# Substitutions in a nanobody against a KOW domain-containing protein

The surface this nanobody covers is a patch of strands and loops on a KOW domain-containing protein from Gammaproteobacteria. It offers hydrophobic side chains, exposed backbone groups and charges of both signs.

Target sequence: MEKEFYEGNRSKTMPFVINDTVEITFGPAEGKLAVVISIDPNELSMSYLVEQGDGSGDLVIEAKHLKLI

Starting nanobody: QVQLQESGGGLVQSGGSLRLSCAASRNFSFRYEAGWYRQAPGNQRELVASITGSGRTDYVDSVKGRFTISRDIAENTVYLQMNSLNPEDTAVYYCKGLNVRNGRLYFYWGKGTQVTVSS

Structure prediction before any mutation:
């Protein structure tokens, strides 16, 4: 799980990996650009910690609300 | 070299208005996210307003309803219209432009423009 993320190995269960540039596609930050910096898996869905490009801080966003740029 | 240059700052009385401009040099286009930030003496630089590539805008609470960010792609310029200014808005205002190239996020800062609001 963490190994494939930090090694950059994409899969169906790991759609985003470290240092991916993403766009947030839902919620208050919709449209904002960010960089994926960590995983935050939970029992229901894969979530990622992303660092926003505008400097507003880090957000935890579900994989389904991220788009790879 | 990419450079962003702010203009339109200055001294204004409380209740007044200013319009800031941020012009980009060649080799940069404001097609992605851009924003305005400000820094008062002794404080950290804070986000004031942002505009996404699709044109969605967002603002810090203290300026909502008073400030408007906008962009003109053809003029390669981002603006901040500041109305109903008060002394707490006094700061150096910085423009930031984001770009995505080969899957990597890049950003560039302007040199800043001073805004001073007198009571």
């Amino acid at each position: 799980m963490e190994k494939e993320f930090y090694e950059g190995n994409r899969s169906k269960t790991m759609p985003f990996v470290i240092n991916d540039t993403v766009e947030i596609t839902f919620g208050p930050a919709e449209g904002k650009l960010a960089v994926v910096i960590s995983i935050d898996p939970n029992e229901l869905s894969m979530s990622y910690l992303v660092e926003q490009g505008d400097g507003s801080g880090d957000l935890v966003i579900e994989a389904k609300h991220l788009k790879l740029i | 070299q990419v450079q962003l240059q702010e203009s339109g700052g200055g001294l204004v009385q409380s209740g007044g208005s200013l319009r800031l401009s941020c012009a980009a040099s060649r080799n940069f286009s404001f097609r992605y996210e851009a924003g305005w930030y400000r820094q008062a003496p002794g404080n950290q630089r804070e986000l004031v307003a942002s505009i996404t590539g699709s044109g969605r805008t967002d603002y810090v609470d203290s300026v909502k309803g008073r400030f408007t960010i906008s962009r003109d792609i053809a003029e390669n310029t981002v603006y901040l219209q500041m109305n109903s200014l008060n002394p707490e808005d006094t700061a150096v205002y910085y423009c930031k432009g984001l770009n995505v190239r080969n899957g990597r996020l890049y950003f560039y800062w302007g040199k800043g423009t001073q805004v001073t609001v007198s009571s």

Residues are numbered sequentially along each chain, without an antibody numbering scheme. On the target, the strands contribute Asn19 to Thr21, Gly31 to Leu33, and Val35, while the loops contribute Pro28 to Glu30, Gly53, Asp54, Ser56 and Ile69. The binder meets them with its three complementarity-determining regions (CDRs) and with framework residues Tyr37 and Leu47.

Every structure and every change in binding described here comes from calculation, not from measurement. Each variant is built from the best design so far and compared with it.

## 1. R56L

Binder Arg56, in CDR2, hydrogen bonds to the backbone of target Pro28 and Glu30. With leucine in its place, predicted affinity falls. The variant cannot be placed reliably on the target. Leucine has neither a charge nor side-chain hydrogen bond donors, so it probably has little to offer this polar loop.

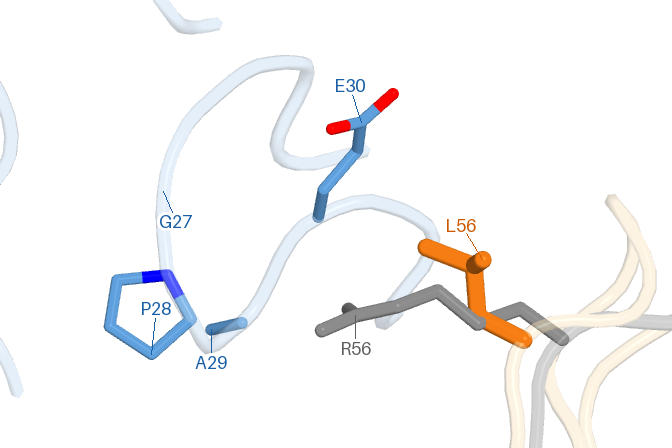
R56L near target Pro28 and Glu30, with the old side chain in gray, the new one in orange and target residues in blue. Here and below, any dashes link polar atoms that lie close in one sampled model; the description keeps to bonds found in a majority of the models.

## 2. Y32S

In CDR1, binder Tyr32 rests against target Leu33. The change to serine is computed to be unfavorable, and no dependable binding geometry emerges. A small polar side chain is unlikely to cover the leucine as an aromatic ring does.

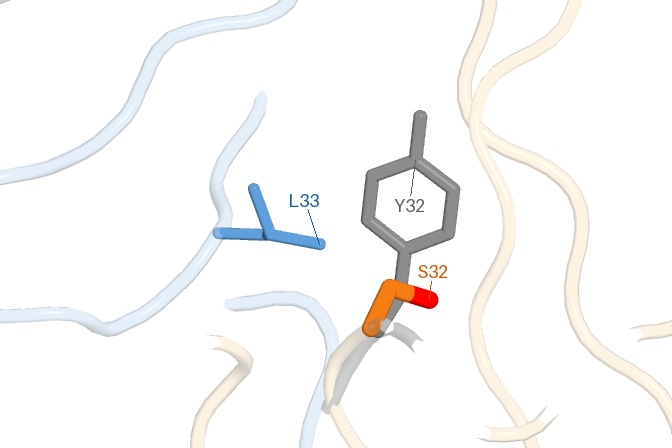
Y32S beside target Leu33.

## 3. E33Y + L98H

Binder Glu33, in CDR1, forms a salt bridge with target Lys32 and a hydrogen bond to the backbone of Leu33, while lying near the like charge of Asp54. Binder Leu98, in CDR3, contacts target Leu33 and Gly53.

The pair is strongly disfavored by the calculation, which leaves the complex poorly defined. Tyrosine may crowd a polar site, and histidine may be too polar for a hydrophobic one, but their effects cannot be separated.

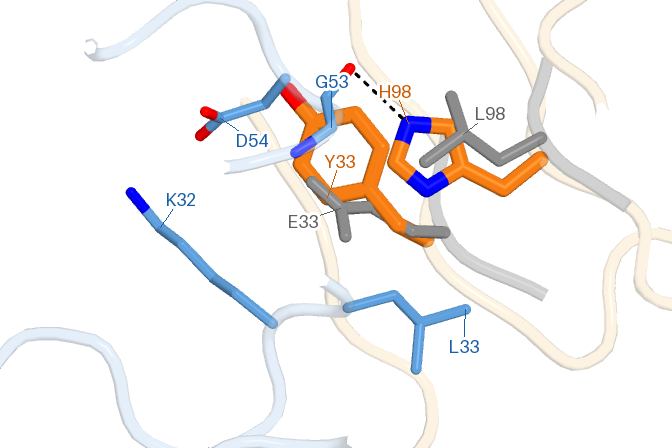
E33Y + L98H among target Lys32, Leu33, Gly53 and Asp54.

## 4. L105V

The side chain of binder Leu105, in CDR3, lies against target Thr21, Leu33 and Val35, and its backbone hydrogen bonds to Thr21. Predicted affinity falls sharply with valine, and the binder's position becomes uncertain. Valine is also hydrophobic, but it is shorter and branches next to the backbone, so it may not reach across this patch.

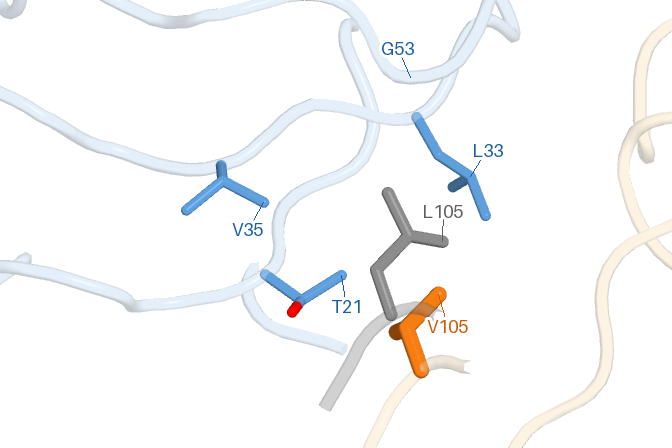
L105V with target Thr21, Leu33 and Val35.

## 5. Y32P

Proline replaces binder Tyr32, the ring that covers target Leu33. The result is computed to be highly unfavorable, with no trustworthy model of the complex. Like serine, proline gives up the aromatic surface. It also restricts the backbone and removes its amide hydrogen, which could distort CDR1 and explain the greater penalty.

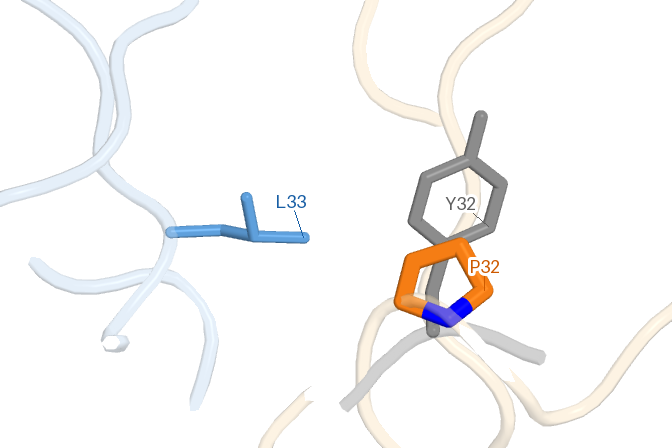
Y32P next to target Leu33.

## 6. L105T

Threonine takes the place of binder Leu105 over target Thr21, Leu33 and Val35. The calculation strongly disfavors it and finds no convincing fit. Threonine has roughly the shape of valine, with a hydroxyl replacing one methyl group. That both fare badly suggests that leucine's length and shape matter more than polarity alone.

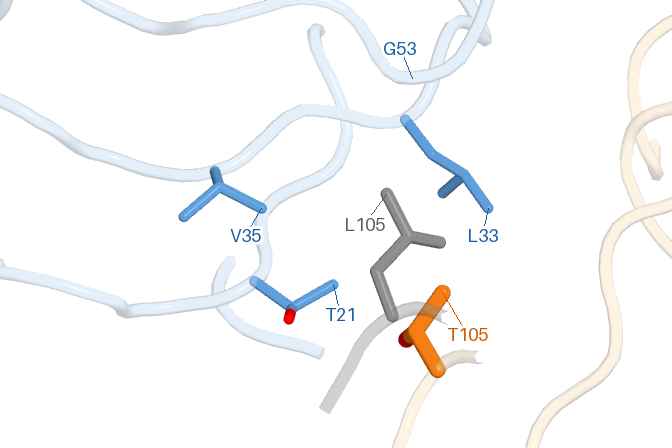
L105T, laid onto the earlier design's pose, near target Thr21, Leu33 and Val35.

## 7. R56Y

Here tyrosine replaces binder Arg56, which donates hydrogen bonds to the target backbone at Pro28 and Glu30. Predicted affinity falls steeply, and the binding orientation is unresolved. Tyrosine can donate a hydrogen bond, but its rigid, neutral ring is probably a poor stand-in for a flexible cation.

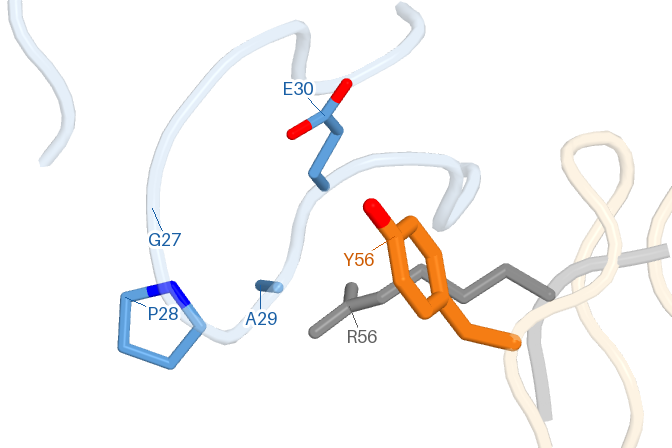
R56Y at the target loop from Gly27 to Glu30.

## 8. R56Q

Glutamine is a flexible, polar replacement for binder Arg56 at the same target loop. It proves highly unfavorable in the calculation, again without a reliable complex. Hydrogen bond donors alone therefore seem insufficient. Arginine's reach, its positive charge near target Glu30, or both may be needed.

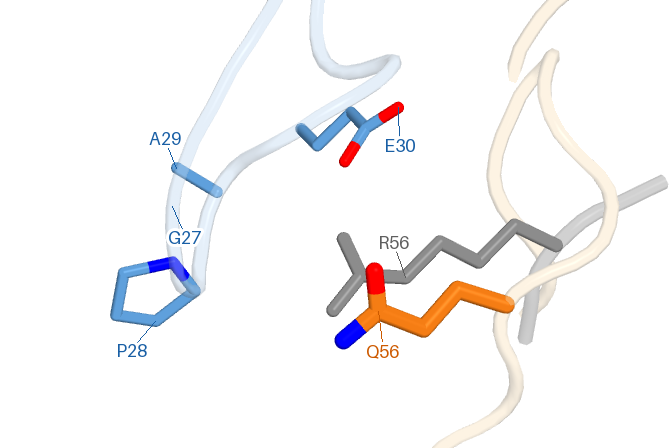
R56Q facing target Pro28, Ala29 and Glu30.

## 9. V100Y

Binder Val100, in CDR3, sits against target Thr21 and Ile69. Tyrosine brings a large fall in predicted affinity, and the model does not settle on a clear arrangement. A likely explanation is that the space fits a compact side chain and cannot take a ring.

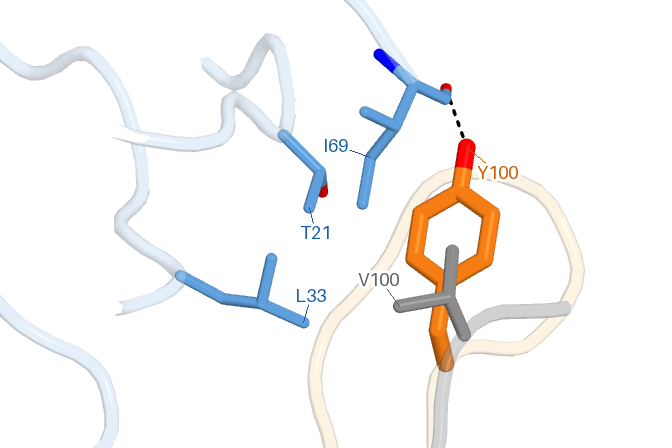
V100Y near target Thr21, Leu33 and Ile69.

## 10. T52S

In CDR2, binder Thr52 lies on target Gly31. Serine, which differs by one methyl group, is strongly disfavored by the calculation, and the binder's placement is doubtful. Glycine leaves the target backbone exposed, and the methyl may supply close packing against it, although this one contact hardly explains so large an effect.

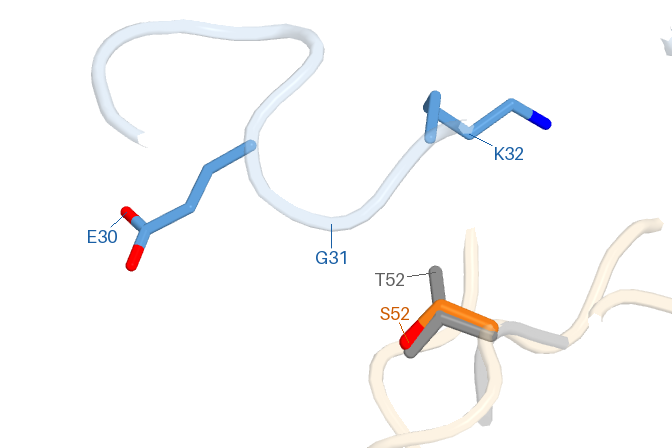
T52S, laid onto the earlier design's pose, by target Glu30, Gly31 and Lys32.

## 11. E33D + R101E

Binder Glu33 pairs with target Lys32, hydrogen bonds to the backbone of Leu33 and lies close to the negative Asp54. Binder Arg101, in CDR3, has no persistent contact with the target. With both substitutions, predicted affinity rises greatly, and this variant becomes the best design so far.

Binder Asp33 keeps the hydrogen bond and now packs against target Leu33. The salt bridge is gone, but so is the close approach to Asp54. Binder Glu101 still makes no lasting contact. Elsewhere, binder Thr52 gains contact with target Lys32, while Ser50 loses its hydrogen bond to that lysine and Leu47 loses contact with Asp54.

The shorter acid may relieve repulsion while preserving the bond to the backbone. The charge reversal at position 101 could also act indirectly, so neither substitution can be credited alone.

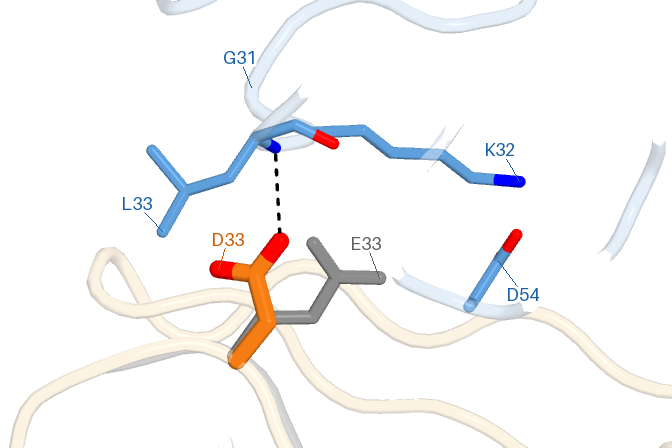
E33D with target Gly31, Lys32, Leu33 and Asp54.

## 12. R56V + R104T

In the design carrying Asp33 and Glu101, binder Arg56 bonds to the target backbone at Pro28 and Glu30, and Arg104, in CDR3, bonds to the backbone of Asn19. Replacing both is computed to be very unfavorable, and no credible complex results. Two long, charged donors give way to short side chains. The earlier substitutions at position 56 suggest that valine could be enough to cause the loss, so the role of threonine is unclear.

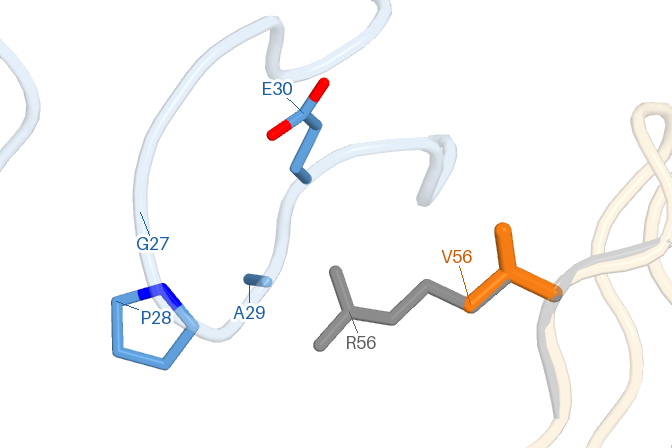
R56V, laid onto the earlier design's pose, near target Gly27 to Glu30.

## 13. G103P

Binder Gly103, in CDR3, hydrogen bonds through its backbone to target Thr21. On substitution with proline, predicted affinity falls markedly and the docking becomes unreliable. Proline's ring probably prevents the backbone shape that this part of CDR3 needs to meet the target strand.

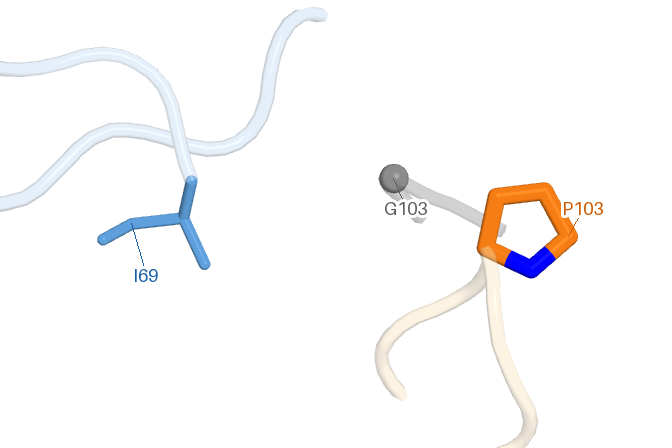
G103P, laid onto the earlier design's pose, near target Ile69.

## 14. G103S + R104N

These neighboring binder residues hydrogen bond to the target, Gly103 to Thr21 and Arg104 to the backbone of Asn19. The combination is disfavored by the calculation.

Binder Ser103 retains the bond to Thr21 and adds one to the backbone of target Ile69. Binder Asn104 loses the bond to Asn19 and only grazes Thr21. The loss of arginine's reach may outweigh the new bond, or serine may strain the loop. A new hydrogen bond does not guarantee a better prediction.

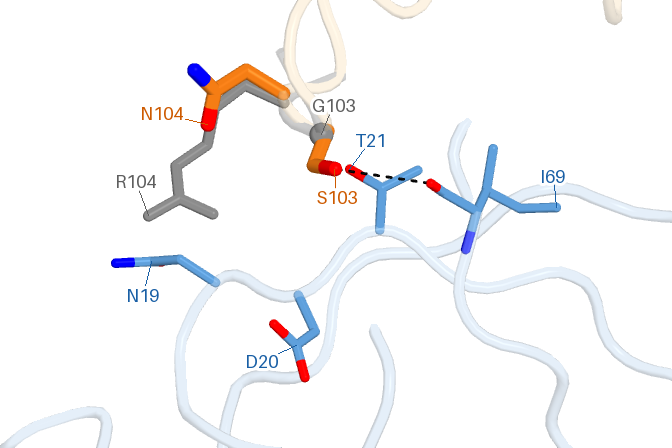
G103S + R104N with target Asn19, Asp20, Thr21 and Ile69.

## 15. D58Y

Binder Asp58, in CDR2, forms a salt bridge with target Lys32. Tyrosine is computed to be highly favorable, and it joins Asp33 and Glu101 in the best design so far.

Binder Tyr58 lies against target Ala29 and Lys32 and hydrogen bonds to the backbone of Glu30. Nearby, binder Ser50 now touches and hydrogen bonds to target Asp54. An exposed salt bridge often contributes little, because water competes for both charges. Tyrosine probably gains more by covering nonpolar surface, including the lysine's hydrocarbon stem, while making a polar contact of its own.

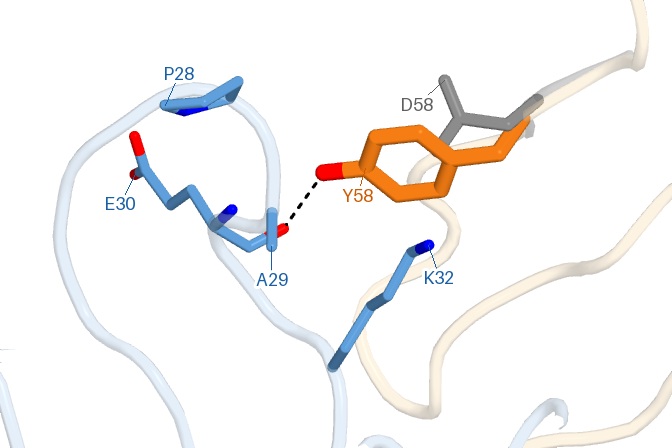
D58Y against target Ala29, Glu30 and Lys32.

## 16. Y32W + R56H

Binder Tyr32 contacts target Leu33, while Arg56 now lies along target Glu30 and hydrogen bonds to its backbone. Predicted affinity falls when the two are replaced together.

Binder Trp32 touches both Leu33 and Ile69 of the target. His56 stays against Glu30 but makes no hydrogen bond. The shorter, mostly neutral histidine may cost more than the larger ring gains, consistent with the other substitutions at position 56. Whether tryptophan helps or hurts by itself is unknown.

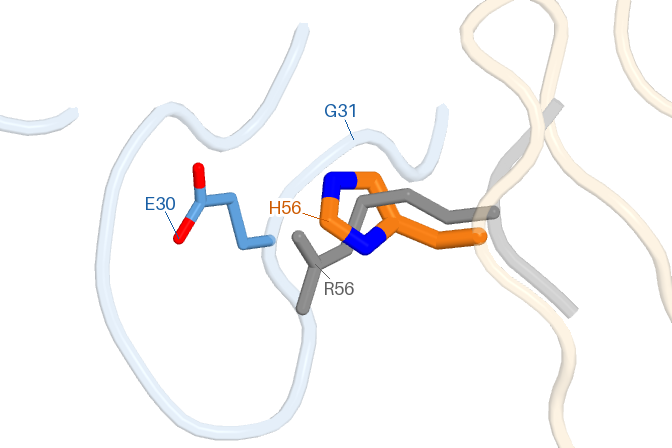
R56H beside target Glu30 and Gly31.

## 17. L98F

Binder Leu98 packs against target Leu33 and Gly53. Phenylalanine is favored by the calculation and is carried forward into the best design so far.

Binder Phe98 keeps both contacts and extends to target Asp54. Its flat, nonpolar ring probably fills the space over the glycine more completely. Histidine also brought a ring here, but a smaller, polar one, and in combination with E33Y.

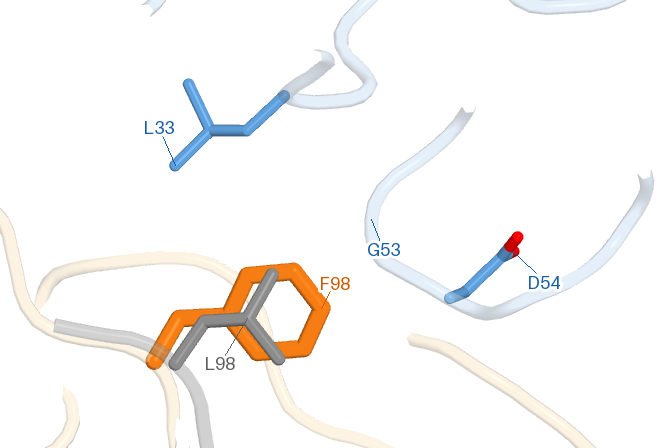
L98F over target Leu33, Gly53 and Asp54.

## 18. R56Y

Tyrosine is tried at binder position 56 in the design carrying Tyr58 and Phe98, where Arg56 rests against target Glu30 without a hydrogen bond. Predicted affinity falls sharply, and the complex is no longer well defined. Lost hydrogen bonds cannot explain this result, which points instead to arginine's charge or flexible shape beside the acidic residue.

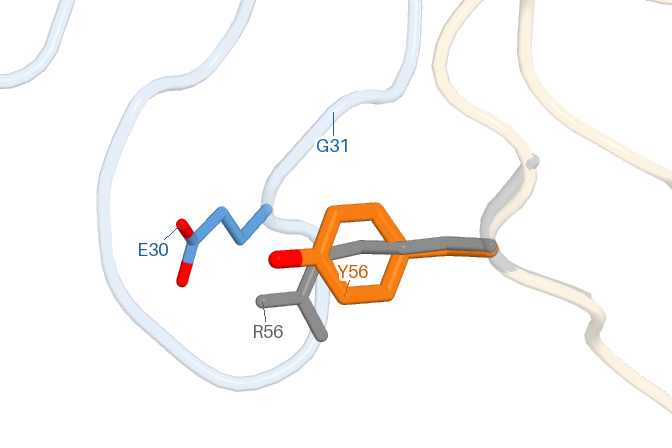
R56Y near target Glu30 and Gly31.

## The resulting design

The best design overall is variant 17, which carries E33D + D58Y + L98F + R101E. Its predicted affinity is far higher than that of the starting nanobody, and its interface is modelled with confidence.

Final nanobody: QVQLQESGGGLVQSGGSLRLSCAASRNFSFRYDAGWYRQAPGNQRELVASITGSGRTYYVDSVKGRFTISRDIAENTVYLQMNSLNPEDTAVYYCKGFNVENGRLYFYWGKGTQVTVSS

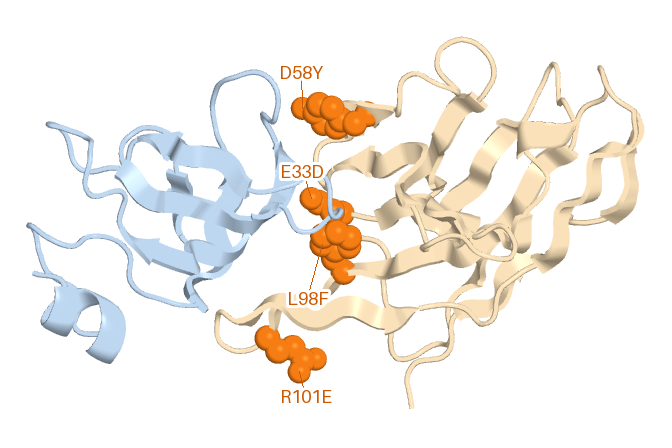
The final complex, with the target in pale blue, the binder in pale orange and the side chains that differ from the start as orange spheres.

## What this target wants from a binder

The predictions favor hydrophobic coverage of target Leu33 and its neighbors. On the binder, that means an aromatic ring at position 32, phenylalanine at 98, a compact valine at 100 against target Ile69, and leucine at 105 reaching Val35. They disfavor serine or proline at 32, tyrosine at 100, and short, branched side chains at 105.

Along the target's Ala29 to Lys32 stretch, the calculations favor binder Thr52, Arg56 and Tyr58. Every variant that replaces Arg56 is predicted to bind less well, whereas salt bridges to target Lys32 appear dispensable. Near target Asp54, the short Asp33 is favored, with the caveat that it was tested only together with Glu101.

Hydrogen bonds involving the backbone complete the modelled interface. Binder Asp33, Tyr37, Tyr58 and Lys96 bond to the target backbone, and the binder backbone at 103 and 105 bonds to target Thr21. The predictions favor keeping Gly103 and Arg104 along that strand and avoiding proline at 103.